# Mutating a nanobody against a DUF2188 domain-containing protein

The target is a DUF2188 domain-containing protein from Phenylobacterium, or possibly one domain of it.

Target sequence: MSDSLPTSERSARYQLAFLTDEWEWEADLVAPGPDQARAAARQALLDLVRKEKPALACVTLLEGAVKVGVWDWVQEQAVWTPL

Starting nanobody, numbered sequentially rather than by an antibody scheme: EVQLVESGGGLVQPGRSLTLSCAASGFAVDDSYNGWYRQAPGKQRELVAAISKRNIVYADSVKGRFTISRDNAKNSIYLQMNSLRPEDTALYYCAAYPFLGTKRYWGQGTQVTVSS

A model of the two together, with the target as the first chain:
């Protein structure tokens, strides 16, 4: 449930852009609001790092065409930068 | 349109230094993830150094010898290569993933040859 969702029909409000030193990829993200979307983006980064162990990794959170912020993997910690 | 133009490659002797430059257009380098990659004949392209919003990483083989940096005023990315060795011989590519874009862009590469 999200109280901030518009009444218009939308299949996915958010997207994640994954970036590593080797590849990039986008996926839709369904979340009830921005705090939950940011947390899900963080978890996606953690899952990416655990599975791939990349030299560089980040996950950017988008809402429509707007880049909301990015989670970077820095010294074994996820670090958020609003955009 | 996004463009990346590398320069500064050449033939150098072992133990010498070389600075690679990557002039970027179509995006701001401080709003991008940037990297230097290299590919030696018969090998896969490998990460040399990358700079993100909050992080700088280096391949183990170049730590302590190479330094990546950005110059926002010149909208350029640099790779300072010190104590060069023959195994650093490769075609070096600049790469960028602009935050406002959805894909990674590559330059055409600049050749570095380390040989006596």
């Amino acid at each position: 449930m999200s109280d901030s969702l518009p009444t218009s029909e939308r299949s996915a409000r958010y997207q994640l852009a994954f970036l590593t030193d080797e590849w990039e990829w986008e996926a839709d993200l369904v979340a009830p609001g921005p705090d939950q979307a940011r947390a899900a983006a963080r978890q996606a980064l953690l899952d990416l790092v655990r599975k791939e162990k990349p030299a560089l990794a980040c996950v950017t959170l988008l809402e429509g065409a707007v880049k909301v912020g990015v989670w970077d993997w820095v010294q074994e910690q996820a670090v958020w930068t609003p955009l | 349109e996004v463009q990346l133009v590398e320069s500064g490659g050449g033939l150098v002797q072992p133990g010498r230094s070389l600075t690679l430059s990557c002039a970027a257009s179509g995006f701001a380098v401080d709003d991008s993830y940037n990297g230097w990659y290299r590919q030696a004949p018969g090998k896969q392209r490998e990460l040399v150094a990358a700079i993100s919003k909050r992080n700088i990483v280096y391949a183990d083989s170049v730590k302590g010898r190479f330094t990546i940096s950005r110059d926002n005023a010149k909208n350029s990315i640099y790779l300072q290569m010190n104590s060069l060795r023959p195994e650093d011989t490769a075609l070096y590519y600049c790469a960028a993933y602009p935050f406002l874009g959805t894909k990674r862009y590559w330059g055409q590469g600049t050749q570095v040859t380390v040989s006596s």

All structures and binding outcomes here are computational predictions, and none has been measured.

Variant 1. With R54G and V57L introduced into CDR2, the binder's predicted affinity for the target falls. In the starting design, binder R54 lies against target V79 and hydrogen-bonds to target T81, while binder V57 rests on target A55 and L56. The variant cannot be placed reliably on the target, so its contacts are unknown. Glycine removes an interacting side chain and loosens the backbone, but its effect cannot be separated from that of V57L. The starting design remains the incumbent, the best design so far.

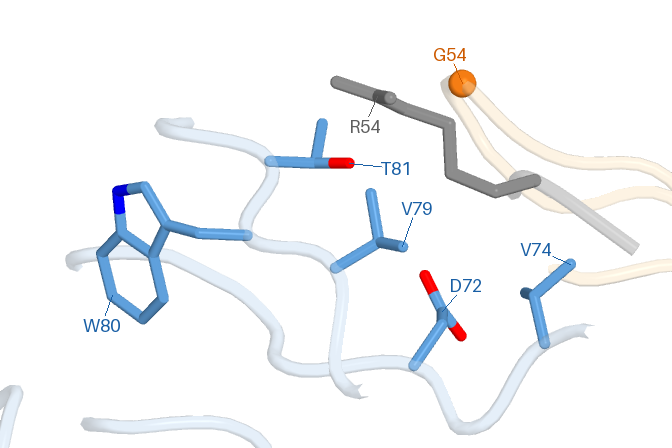
The R54G site, with the old residue in gray, the new one in orange, and target D72, V74, V79, W80 and T81 in blue. The close-ups each come from a single predicted structure, whose polar contacts are dashed; the discussion ignores those that don't recur across predictions.

Variant 2. Within CDR3, the R104S mutation decreases the binder's computed affinity. Binder R104 forms a salt bridge with target E24 and hydrogen bonds to the target backbone at T20, D21 and W23. With serine, no dependable model of the complex emerges. A short, neutral side chain probably cannot replace the reach, charge and hydrogen-bond donors that arginine brings to this acidic turn.

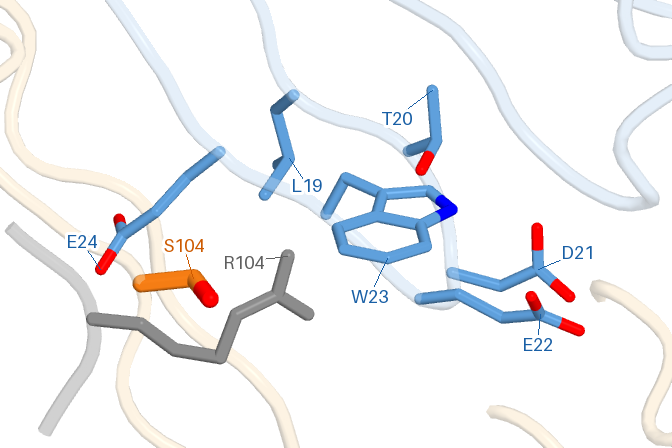
R104S beside the target segment from L19 to E24.

Variant 3. Predicted binding for N55Q, in CDR2, is better than that of the incumbent. Glutamine does what asparagine did, hydrogen-bonding to the backbone of target W73 and resting against target V74. The new contacts come from the neighboring binder residue, R54, which now also lies against target D72 and V74. The extra methylene may let the amide keep its bond while the loop settles more favorably. N55Q is carried forward.

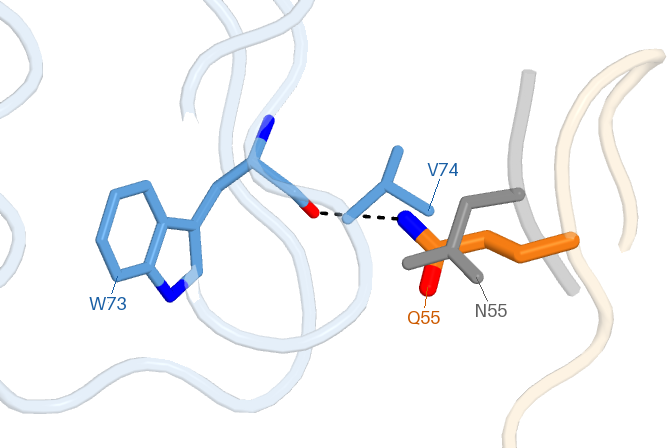
N55Q with target W73 and V74.

Variant 4. With K53R and R54Y introduced into CDR2, the modelled affinity rises. Binder K53 has no consistent partner in the incumbent, whereas R53 forms a salt bridge with target D72 and touches target T81. Binder Y54 gives up the salt bridge that R54 made with target D72, but keeps the packing against target D72, V74 and V79 and the hydrogen bond to T81. Binder S52 also gains contact with target L56. The pair seems to divide the work, placing charge at one position and an aromatic ring at the next, though neither mutation can be credited alone. Both are kept.

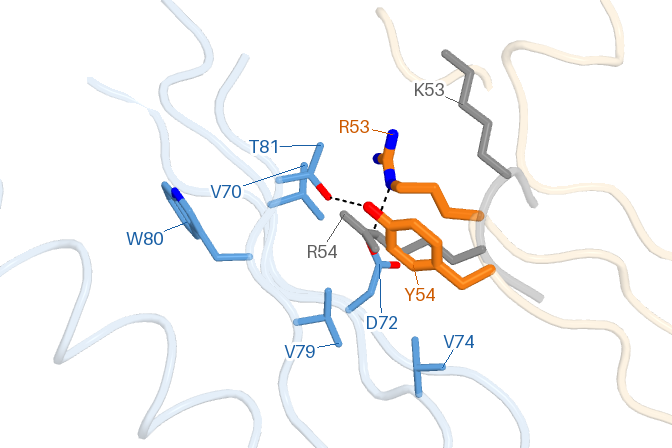
K53R and R54Y among target V70, D72, V74, V79, W80 and T81.

Variant 5. The Y54S mutation greatly decreases the binder's predicted affinity. Where tyrosine covers target D72, V74 and V79 and bonds to T81, serine only grazes D72 and V74. Binder S52 loses target L56, and a new backbone hydrogen bond between binder R104 and target E24 does not compensate. The two target valines appear to need more nonpolar surface than serine offers.

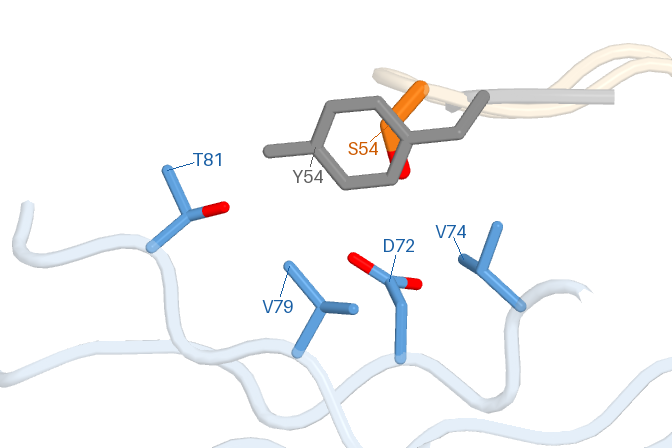
Y54S with target D72, V74, V79 and T81.

Variant 6. With Y54W in CDR2 and R104T in CDR3, the computed affinity falls steeply. The model is too uncertain to show what either new residue does. Tryptophan enlarges the ring that faces target V74 and V79, while threonine replaces the arginine that bonds to the backbone of target T20 and pairs with target E24. Variant 2 makes the loss of arginine a plausible cause, so this result says little about tryptophan alone.

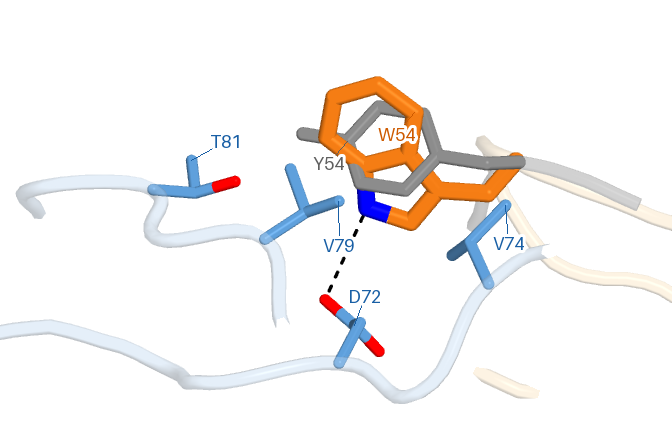
Y54W with target D72, V74, V79 and T81.

Variant 7. Predicted binding for R53P is far worse than that of the incumbent. The arginine's salt bridge with target D72 and its contact with target T81 disappear, and proline finds no lasting partner. Binder S52 also parts from target L56. Proline restricts the backbone and has no amide hydrogen, so it may distort CDR2 as well as remove contacts.

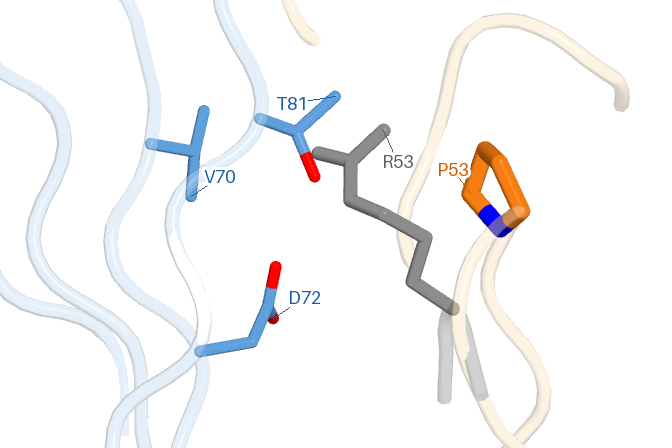
R53P near target V70, D72 and T81.

Variant 8. With Y97L and F99Y introduced into CDR3, the expected affinity drops sharply. In the incumbent, binder Y97 lies on target L19 and E24, and the backbone of binder F99 hydrogen-bonds to target K67. The variant has no trustworthy bound arrangement. Leucine may fit less well than a flat ring, or the added hydroxyl at position 99 may be hard to accommodate, but the two possibilities cannot be distinguished.

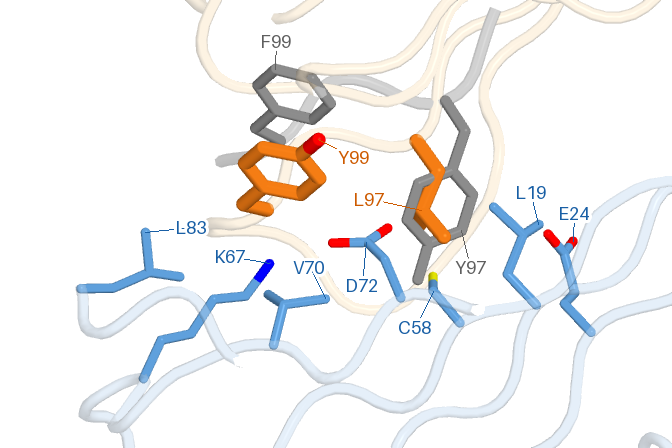
Y97L and F99Y with target residues including L19, E24, K67, V70 and L83.

Variant 9. Within CDR2, the S52D mutation decreases the binder's modelled affinity. Serine sits against target L56, whereas aspartate brings a negative charge close to target D72. Repulsion between the carboxylates is a likely cost, and the larger side chain may be another.

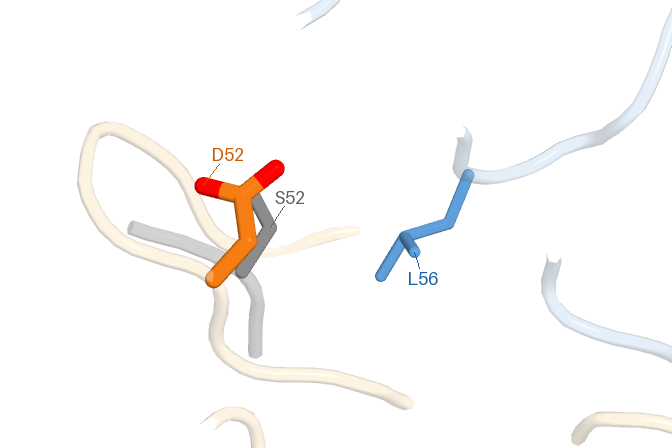
S52D beside target L56.

Variant 10. Computed binding for R53H is worse than that of the incumbent. Histidine keeps neither the salt bridge to target D72 nor the contact with target T81, and binder Y33 and S52 both lose touch with target L56. Being shorter than arginine and mostly uncharged, it may support this part of the interface less well. The penalty is smaller than for proline, consistent with an additional backbone cost in variant 7.

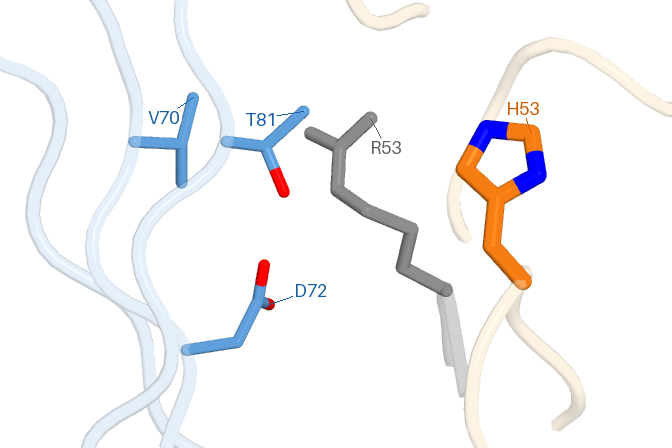
R53H near target V70, D72 and T81.

Variant 11. With V57I in CDR2 and G101R in CDR3, the predicted affinity rises greatly. Binder V57 only brushes target A55, but isoleucine, one carbon larger, packs against target L56. Binder R101 makes only glancing contact with target K67, without the backbone hydrogen bond that glycine made. Elsewhere, binder F99 gains target V70 and L83, and binder S52 trades its contact with target L56 for a hydrogen bond to target D72. That aspartate loses its salt bridge to binder R53 and its contact with binder Y54. Better hydrophobic packing in both loops plausibly outweighs the losses, although the share of each mutation is unknown. Both enter the incumbent.

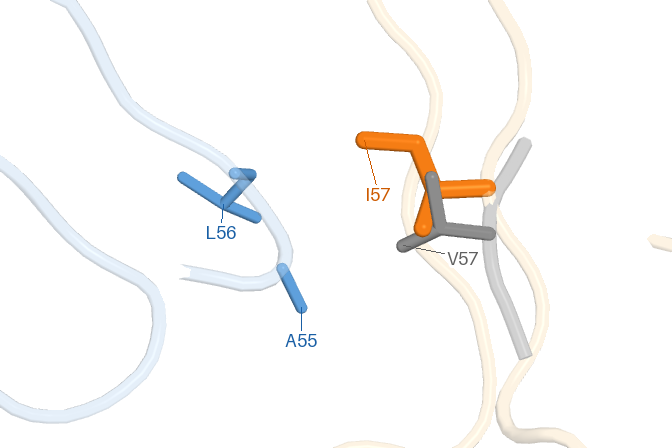
V57I with target A55 and L56.

Variant 12. The A50Y mutation in CDR2 greatly decreases the binder's expected affinity. Alanine scarcely reaches target L56, and tyrosine does pack against it. However, binder Y33 loses its own contact with that leucine, and binder S52 loses its hydrogen bond to target D72. The large ring probably makes its contact by displacing neighbors that were already well placed.

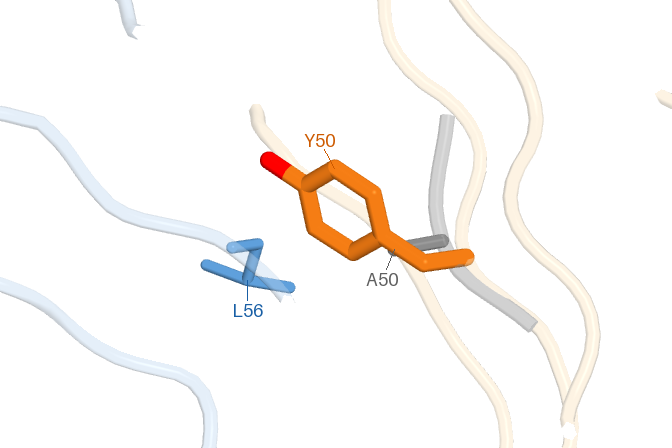
A50Y beside target L56.

Variant 13. Modelled binding for S52K is far worse than that of the incumbent. Lysine replaces the serine's hydrogen bond to target D72 with a salt bridge, while binder Y97 and R104 gain contacts with target C58 and L19, respectively. Against this, binder Q55 loses its bond to the backbone of target W73, and binder L100 leaves target L83. Since both an acidic and a basic replacement fare poorly, position 52 seems to need a small side chain more than a complementary charge.

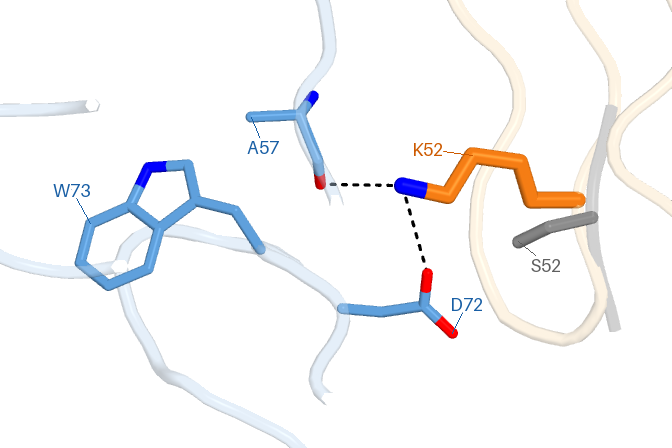
S52K with target A57, D72 and W73.

Variant 14. With A50I introduced, the computed affinity falls. Isoleucine packs against target L56 more fully than alanine, and binder I57 gains target A55. Yet L47, in the binder's framework, loses target D21, and the bond from binder S52 to target D72 is again absent. The penalty is milder than with tyrosine, suggesting that the cost at position 50 grows with bulk.

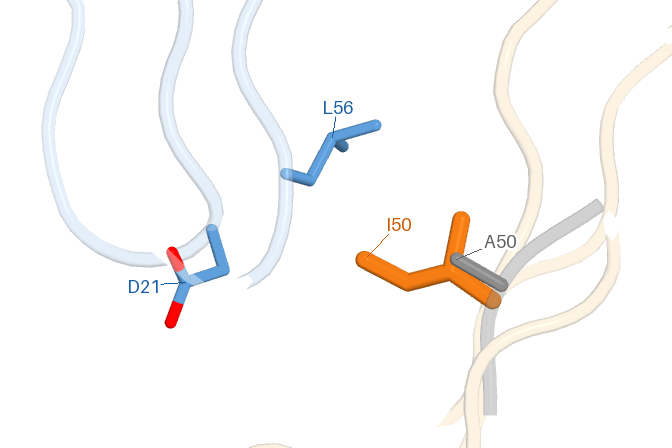
A50I with target D21 and L56.

Variant 15. Within CDR2, the Y54L mutation increases the binder's predicted affinity. Leucine retains the packing against target V74 and V79 but cannot make the tyrosine's hydrogen bond to target T81. The bond between binder S52 and target D72 also goes, so neither bond appears essential. No new contact explains the gain, though an aliphatic side chain may simply fit the two valines better. Y54L is carried forward.

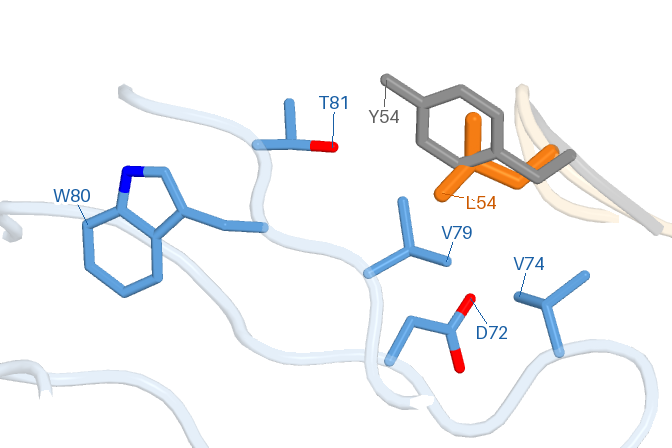
Y54L with target D72, V74, V79, W80 and T81.

Variant 16. Expected binding for Y33Q in CDR1 together with A50P in CDR2 is far worse than that of the incumbent. Binder Y33 lies across target L19, L56, C58 and D72 and hydrogen-bonds to the last, whereas binder A50 hardly meets target L56. No reliable complex is obtained for the variant. Losing the ring is a likely cause, but proline could also disturb the backbone at the start of CDR2.

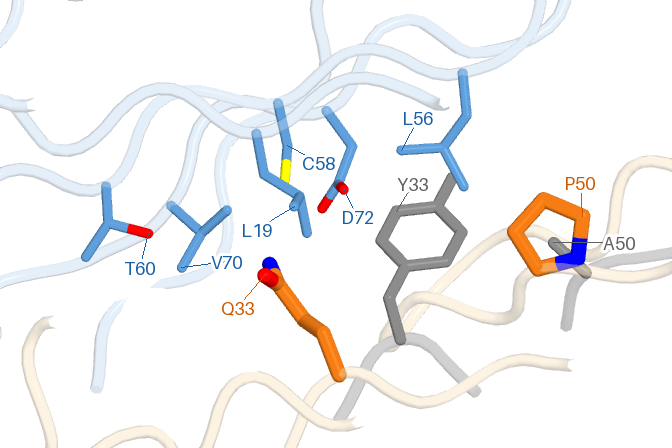
Y33Q and A50P with target L19, L56, C58, T60, V70 and D72.

Variant 17. With Y33N introduced alone, the modelled affinity falls steeply. The binder's placement is again uncertain, but this time the loss can be assigned to position 33. Asparagine can form hydrogen bonds, yet it presumably lacks the size to cover target L19, L56 and C58 while reaching D72, as tyrosine does.

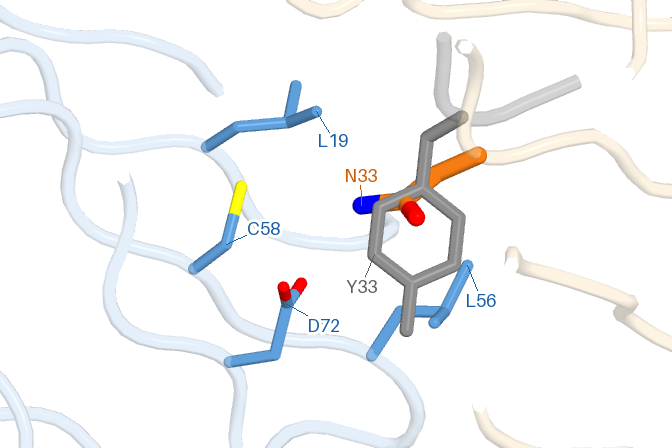
Y33N with target L19, L56, C58 and D72.

Variant 18. Together, D31E in CDR1 and Q55Y in CDR2 greatly decrease the binder's computed affinity. Binder D31 has only a marginal contact with target L83, and E31 has no persistent partner. Binder Y55 lies against target D72 and V74 but lacks the glutamine's hydrogen bond to the backbone of target W73. Binder L54 gains target D72, while binder Y33 and L100 lose target L56 and L83, respectively. The missing backbone bond recalls variant 13 and may matter, although neither mutation is tested alone. The incumbent stands.

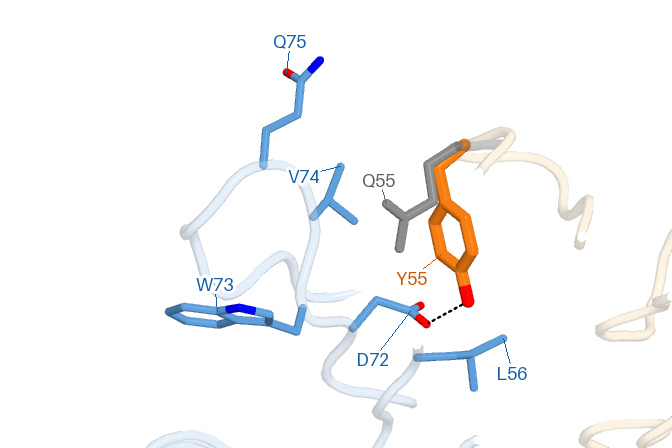
Q55Y with target L56, D72, W73, V74 and Q75.

The best design overall is variant 15, which is predicted to bind far better than the starting nanobody and has a confidently modelled interface. Relative to the start, it carries K53R, R54L, N55Q, V57I and G101R.

Final sequence: EVQLVESGGGLVQPGRSLTLSCAASGFAVDDSYNGWYRQAPGKQRELVAAISRLQIIYADSVKGRFTISRDNAKNSIYLQMNSLRPEDTALYYCAAYPFLRTKRYWGQGTQVTVSS

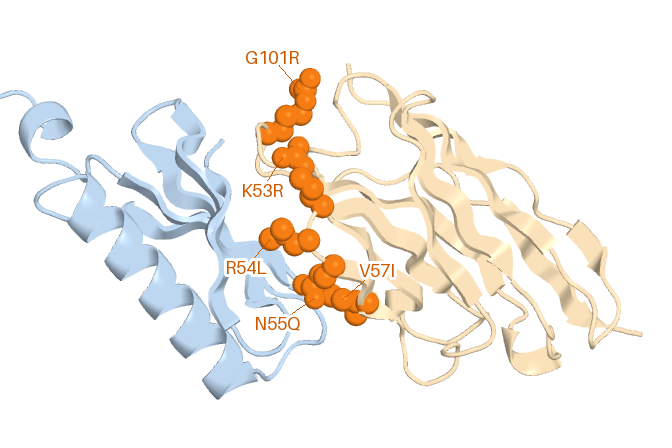
The final complex, with the target in pale blue, the binder in pale orange, and the side chains that differ from the start as orange spheres.

Against this target, the predictions favor a binder that covers the hydrophobic side chains on and beside the strands while hydrogen-bonding to exposed backbone. Binder position 33 is best served by tyrosine, which spans target L19, L56 and C58 and bonds to D72. Position 104 favors arginine at the acidic turn from target T20 to E24, where framework residues Y37 and L47 of the binder also make contact. In CDR2, the favored residues are leucine at 54 for target V74 and V79, glutamine at 55 for the backbone of target W73, and arginine at 53, even though its salt bridge does not persist. Isoleucine at 57, against target L56, is favored in combination with arginine at 101. In CDR3, the final model places binder Y97 on target L19, F99 on target V70 and L83, L100 on target K67 and L83, and T102 on target A17, T60 and K67, although none of these is tested singly.

The predictions disfavor bulk at binder position 50, larger charged residues at 52, proline or histidine at 53, and short polar replacements at 33, 54 or 104. They also caution against judging a mutation by one new contact, since added packing or a salt bridge can come at the expense of the surrounding interface.